Side-chain swaps in a minibinder against an Arabis alpina inhibitor I9 domain-containing protein

The target is the inhibitor I9 domain-containing protein of Arabis alpina, or possibly one domain of it: MKITYSHRPLMKIYMVNVDLGVYHDDCKQYEQLLHKVISGRSPKDALVYCYKKIESGFAAKLTYEEAVKLKGEKGIFEVVEQKIYLIDVMKLNG

The starting design is an 84-residue minibinder: MYAMRYRDPELGLEVEVLYDPEEKVIRTYVRPPPGQEVTVELGAPGLELHIKVAVKQGSKREYIRLIAPLDEELYRQIKEVLAQ

All structures and effects on binding described here come from computation, not from measurement.

The double mutant Y2R/P69I is predicted to be neutral relative to the starting design. Binder Arg2 lies against target Val89 and Lys91 as the tyrosine does, and position 69 only grazes the target as either proline or isoleucine. The starting sequence remains the working design.

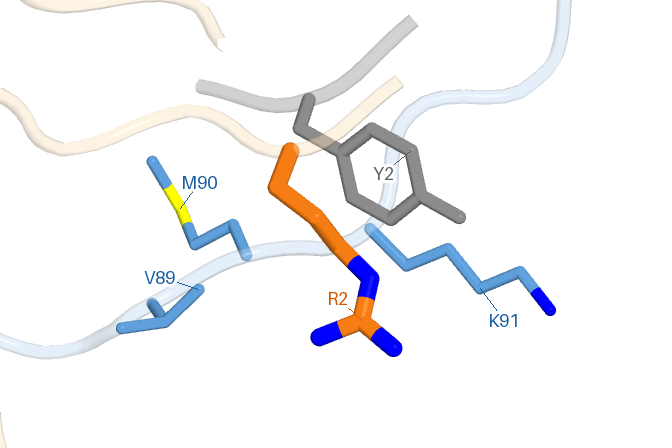
Y2R is shown with target Val89, Met90 and Lys91, with the old side chain in gray, the new one in orange and target residues in blue. In every panel, a dashed line is a polar contact in that particular model; the text goes by what most predictions agree on, which may be fewer bonds.

Pairing Y6F with E41Q leaves predicted stability about the same, and neither swap is kept. Binder Phe6 still rests on target Tyr85, suggesting that this contact does not need the binder's hydroxyl. Gln41 packs against target Ile54, which Glu41 only brushes, to no evident advantage.

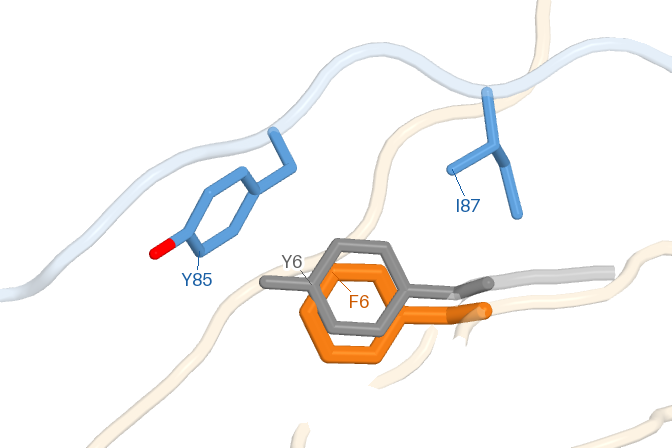
Y6F is shown with target Tyr85 and Ile87.

Together, K52H and Q57L are predicted to stabilize the complex. Binder Lys52 has no lasting contact with the target, whereas His52 packs against target Tyr49 and Tyr51 and hydrogen-bonds to Tyr51. On the neighboring binder strand, Thr39 gains packing on target Ile54 and a hydrogen bond to its backbone, while Glu41 settles against Tyr51. Position 57 makes no steady contact either way, so the histidine is the likelier cause, although it is not tested alone. This mutant becomes the working design.

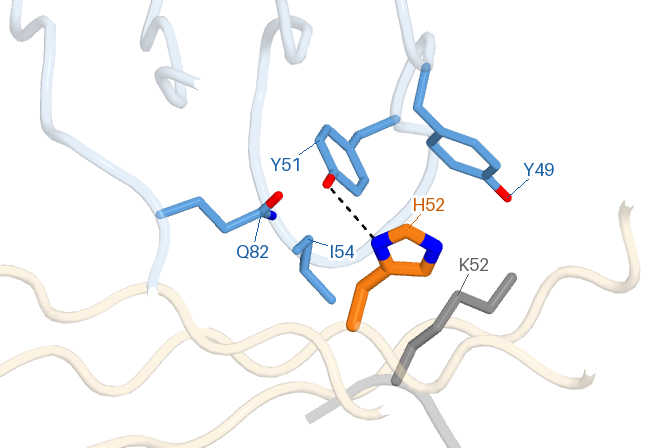
K52H is shown with target Tyr49, Tyr51, Ile54 and Gln82.

H52F is predicted to be deleterious and is not kept. Phenylalanine preserves the packing on target Tyr49 and Tyr51 but cannot form the hydrogen bond to Tyr51. The site therefore appears to prefer a ring that also offers a polar partner.

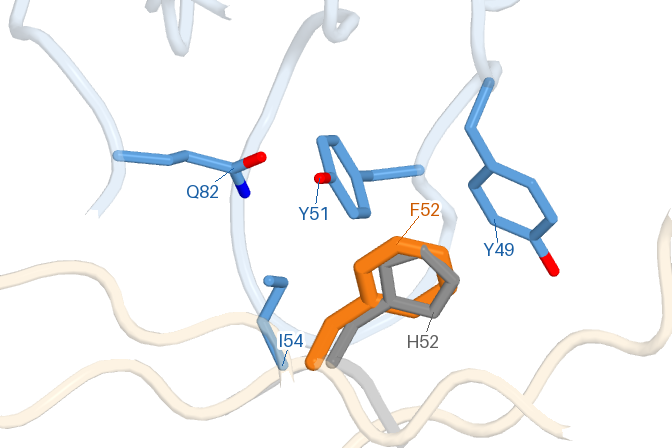
H52F is shown with target Tyr49, Tyr51, Ile54 and Gln82.

The R65L/A68W mutant is predicted to destabilize the complex strongly and is discarded. Binder Leu65 retains the backbone pairing with target Lys83 and Tyr85 and packs on Gln82 and Ile84, but lacks the arginine's hydrogen bond to Gln82. The bulky Trp68 lies on target Val89, whereas Ala68 lies on Ile87. Binder Thr39 also loses its hydrogen bond to the target. Either swap could account for the penalty.

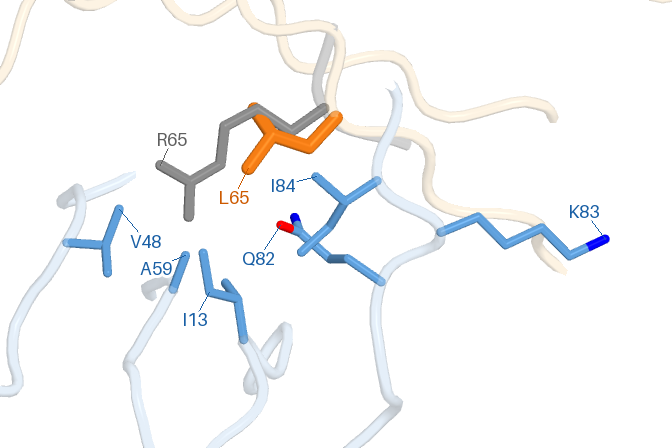
R65L is shown with target residues including Gln82, Lys83 and Ile84.

For R61M, the predicted effect is deleterious. Binder Arg61 forms salt bridges with target Glu55 and Glu78, while the uncharged methionine hardly reaches either, and the Thr39 hydrogen bond is again lost. Binder Tyr63 gains packing on target Ile54, but this seems a poor substitute for a positive charge beside two acids. Arg61 stays.

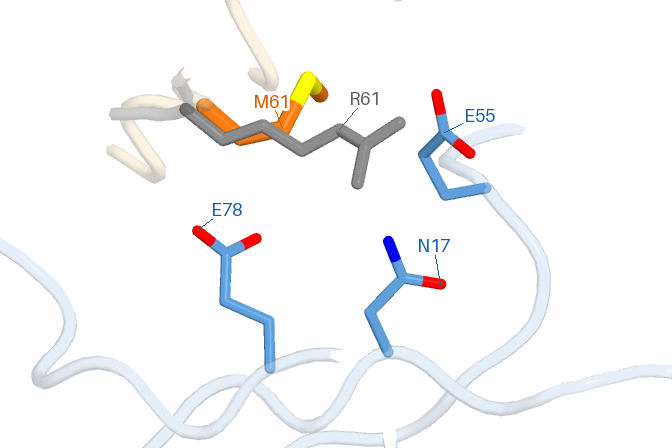
R61M is shown with target Asn17, Glu55 and Glu78.

Combining G46D with H52P is predicted to be strongly deleterious, and both are dropped. The mutant cannot be placed reliably on the target, so its contacts cannot be read. Proline removes the histidine ring and a backbone amide hydrogen, which may disrupt the binder strand. Replacing the loop residue Gly46, which has no steady target contact, could add strain.

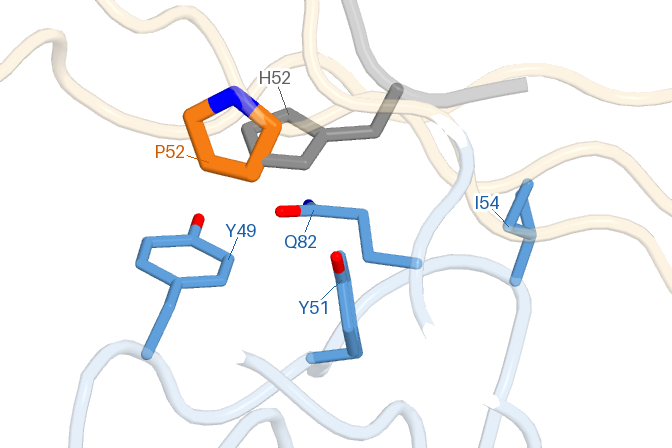
H52P is shown with target Tyr49, Tyr51, Ile54 and Gln82.

A3I and I67F together are predicted to destabilize the complex by a large margin and are not adopted. Both positions keep their backbone hydrogen bonds and even add packing, binder Ile3 on target Met90 and binder Phe67 on target Tyr85. Elsewhere, binder Glu41 gains contact with target Tyr49 and Thr39 loses its hydrogen bond. The larger side chains may fit poorly, but the contacts do not explain so large an effect.

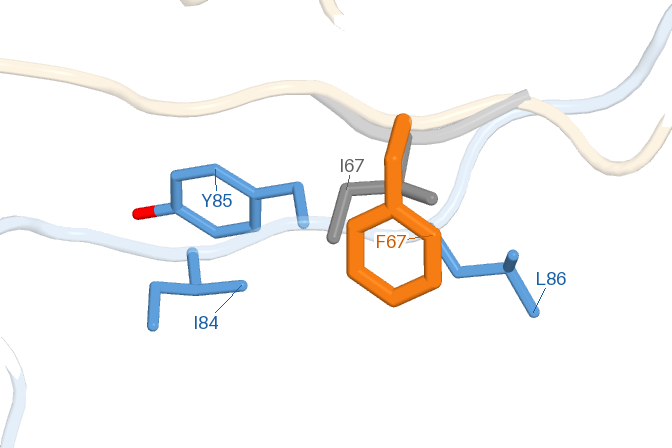
I67F is shown with target Ile84, Tyr85 and Leu86.

Made alone on the working design, E41Q is predicted to be deleterious. Here binder Glu41 lies along the target loop from Tyr51 to Ile54 and hydrogen-bonds to the backbone of Lys52, Lys53 and Ile54. Gln41 gives up those bonds for one to target Tyr49, and other binder contacts with Ile54 and Glu55 disappear. A carboxylate is probably better at accepting bonds from several backbone amides at once. Glu41 scarcely meets this loop in the starting design, which may be why the same swap is tolerated there alongside Y6F. The glutamate is retained.

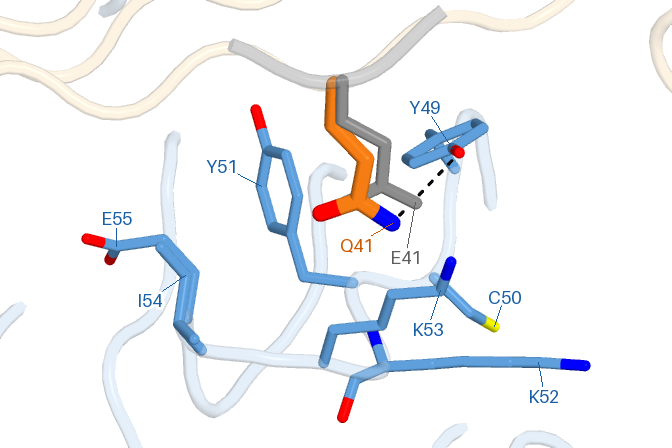
E41Q is shown with the target segment from Tyr49 to Glu55.

P69V is predicted to be neutral and is not carried forward. Like proline and isoleucine, valine only skims target Val89, consistent with a position at the rim of the interface. Binder Ala68 loses its packing on target Ile87, while Glu41 picks up target Tyr49.

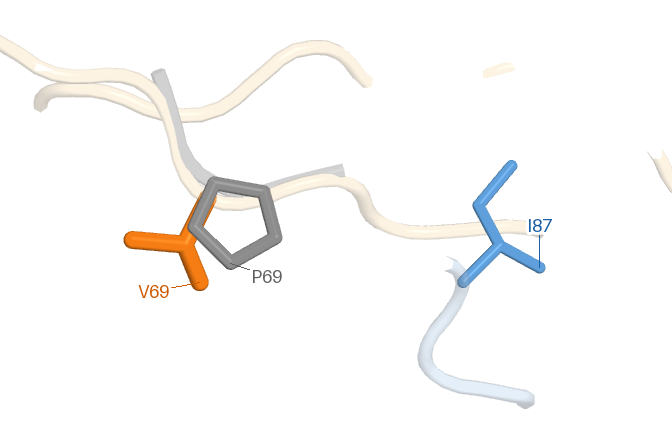
P69V is shown with target Ile87.

The single swap I67Y is predicted to destabilize the complex. Binder Ile67 packs against both Ile84 and Leu86 of the target, whereas tyrosine keeps the backbone pairing but loses Leu86. A branched aliphatic side chain seems to suit this hydrophobic pair better than a ring, in line with the mutant containing Phe67. The working design keeps isoleucine.

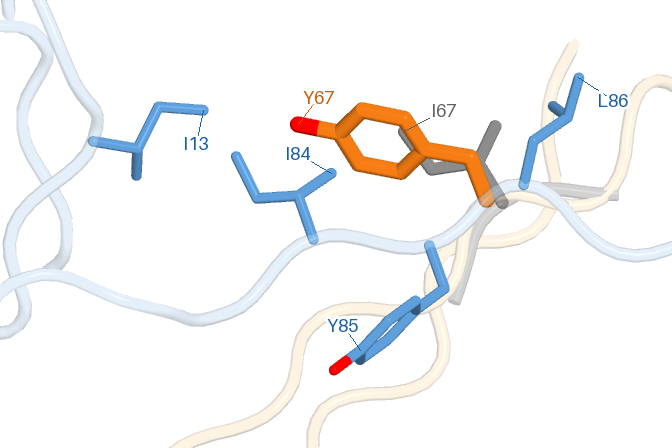
I67Y is shown with target Ile13, Ile84, Tyr85 and Leu86.

A deleterious effect is predicted for Y6F with H52D, and the mutant is set aside. Binder Phe6 again holds its contact with target Tyr85. Asp52 still packs on and hydrogen-bonds to target Tyr51 but no longer touches Tyr49. Binder Glu41 also loses packing on target Lys52 and Lys53, and Arg65 its bond to target Gln82. Since Y6F appears in an earlier neutral mutant, the aspartate is the likelier cause, suggesting that position 52 needs ring packing as well as a hydrogen bond.

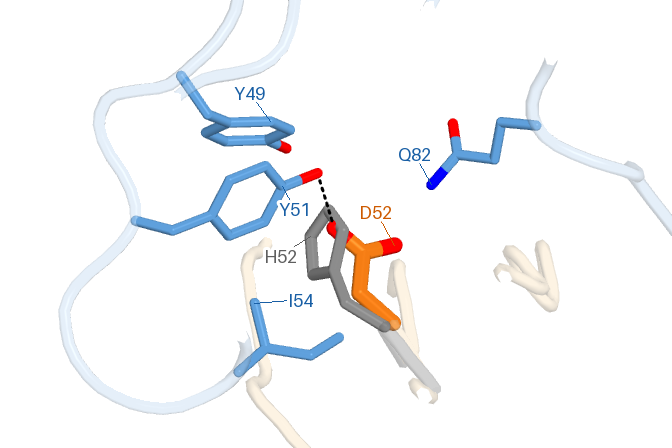
H52D is shown with target Tyr49, Tyr51, Ile54 and Gln82.

L74A makes no clear difference to predicted stability, and the working design is unchanged. Leu74, in the binder's helix, has only a glancing contact with target Val89, and losing it appears to cost little.

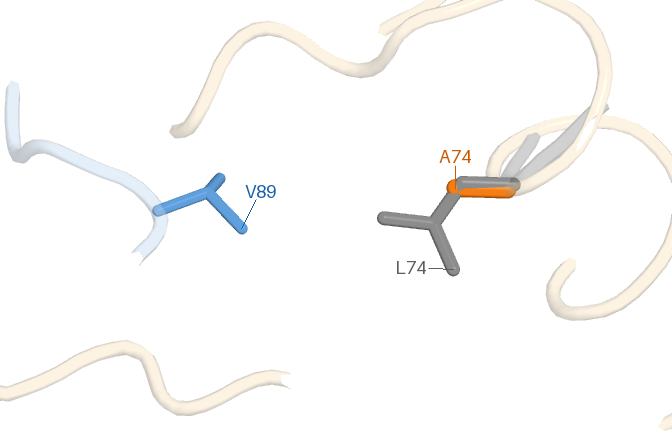
L74A is shown with target Val89.

The T28I mutant is predicted to destabilize the complex and is not retained. Neither residue at this position, in the binder's third strand, makes steady contact with the target. Binder Arg65 loses its packing on target Gln82, but the contacts offer no direct explanation.

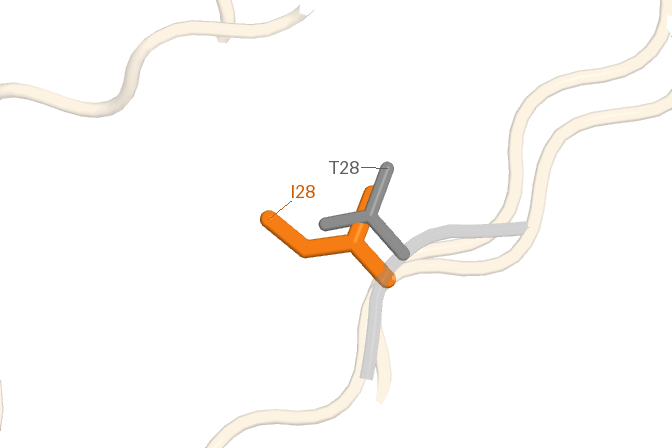
T28I is shown with no target residue close enough to be drawn.

Y63F combined with I67V is predicted to be deleterious, so neither is kept. Binder Phe63 still packs on target Met15, Glu55 and Val80 but has no hydroxyl to bond to Glu55. The shorter Val67 reaches target Leu86 but not Ile84. Backbone pairing survives at both positions, so the lost side-chain contacts are plausible causes, though their shares cannot be separated.

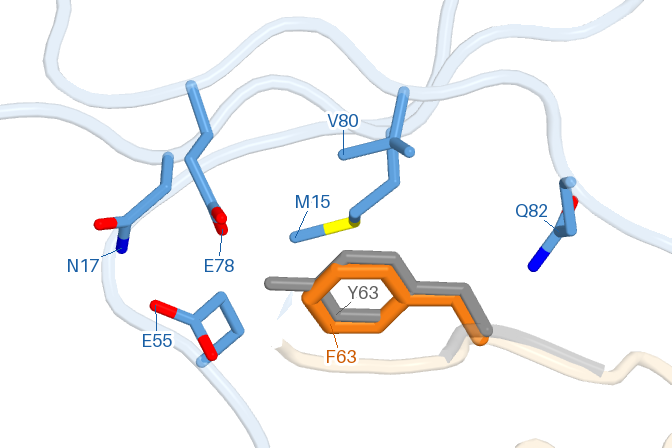
Y63F is shown with target residues including Met15, Glu55 and Val80.

With Y2D and E41I, the complex is predicted to be less stable, and both swaps are dropped. Binder Asp2 keeps the packing on target Val89 and Lys91 and adds a salt bridge to Lys91. Ile41 lies on target Tyr49 and Tyr51, but its side chain cannot bond to the backbone from Lys52 to Ile54. The parallel with E41Q points to this loss as the probable cause.

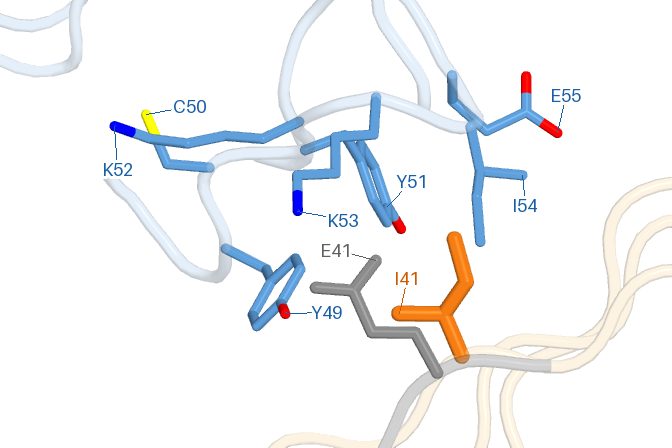
E41I is shown with the target segment from Tyr49 to Glu55.

G43E is predicted to be beneficial and joins the working design. Binder Gly43 hardly touches target Tyr49, whereas glutamate packs against it, and Glu41 gains packing and a hydrogen bond with the same tyrosine. Better coverage of that ring may explain the gain, and replacing a glycine may also steady the binder strand. The Thr39 hydrogen bond to target Ile54 is lost here too, so it appears dispensable.

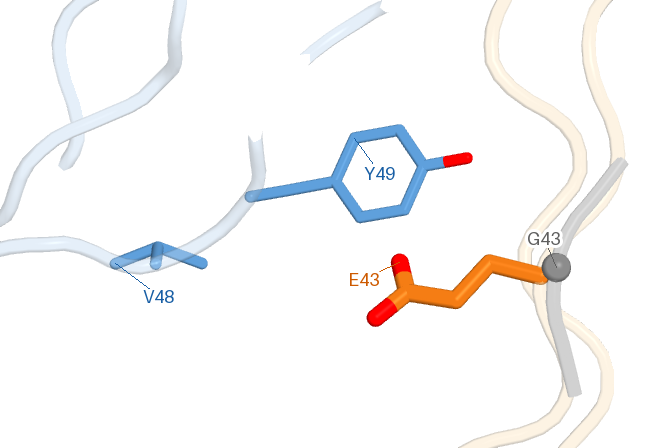
G43E is shown with target Val48 and Tyr49.

The Q36M/V53M mutant is predicted to stabilize the complex, and both swaps are carried forward. Before and after, binder loop position 36 has no steady target contact and position 53 only brushes target Ile54. Binder Tyr63 gains a hydrogen bond to target Glu78, while Glu41 loses packing on target Ile54 and Arg61 loses its salt bridge to target Glu55. These shifts do not clearly explain the gain, and neither swap can be credited alone.

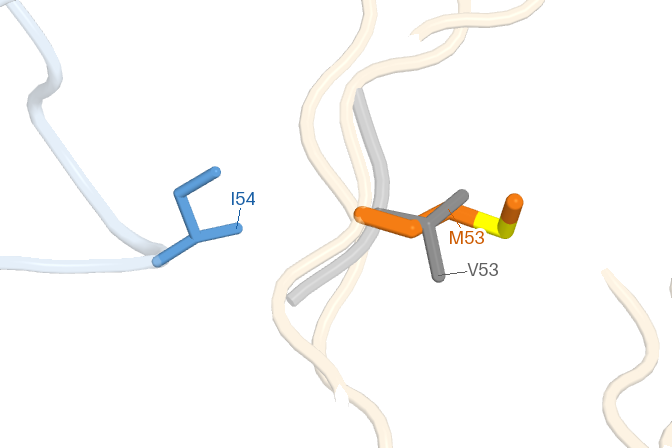
V53M is shown with target Ile54.

The best design overall carries Q36M, G43E, K52H, V53M and Q57L, and is predicted to form a far more stable complex than the starting design, with a confidently modelled interface: MYAMRYRDPELGLEVEVLYDPEEKVIRTYVRPPPGMEVTVELEAPGLELHIHMAVKLGSKREYIRLIAPLDEELYRQIKEVLAQ

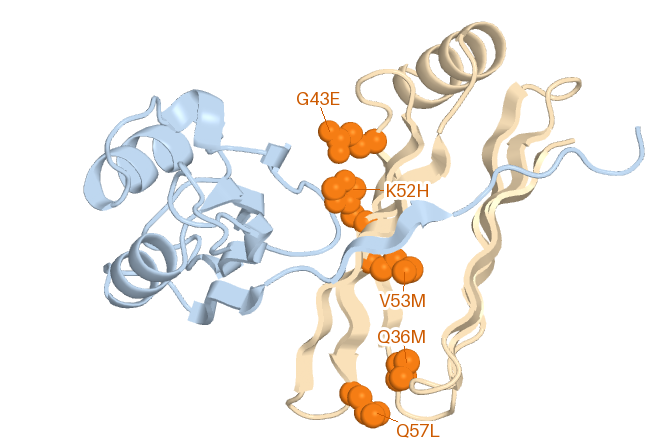
The whole final complex is shown with the target in pale blue, the binder in pale orange and the side chains that differ from the start as orange spheres.

Against this target, the predictions favor a binder that pairs backbone to backbone with target Lys83, Tyr85 and Ile87 through positions 63, 65 and 67, and with target Met90 and Leu92 through positions 3 and 1. Along this segment they favor isoleucine at 67, spanning target Ile84 and Leu86, and accept either aromatic ring tried at 6. Tyrosine at 63, arginine at 65 and small residues at 3 and 68 also appear preferable, though that evidence comes only from double mutants.

Around target Tyr49 to Glu55, the predictions favor a hydrogen-bonding ring at binder position 52, a carboxylate at 41 facing the loop backbone, glutamate over glycine at 43 against Tyr49, and a positive charge at 61 near the target's glutamates. The methionine pair at 36 and 53 is favored for unclear reasons, and positions 2, 69 and 74 appear tolerant. The predictions argue against aromatic residues at 67, isoleucine at 28, probably proline or aspartate at 52, and swaps that remove the hydrogen bonds or charge supplied by binder Glu41, His52 and Arg61.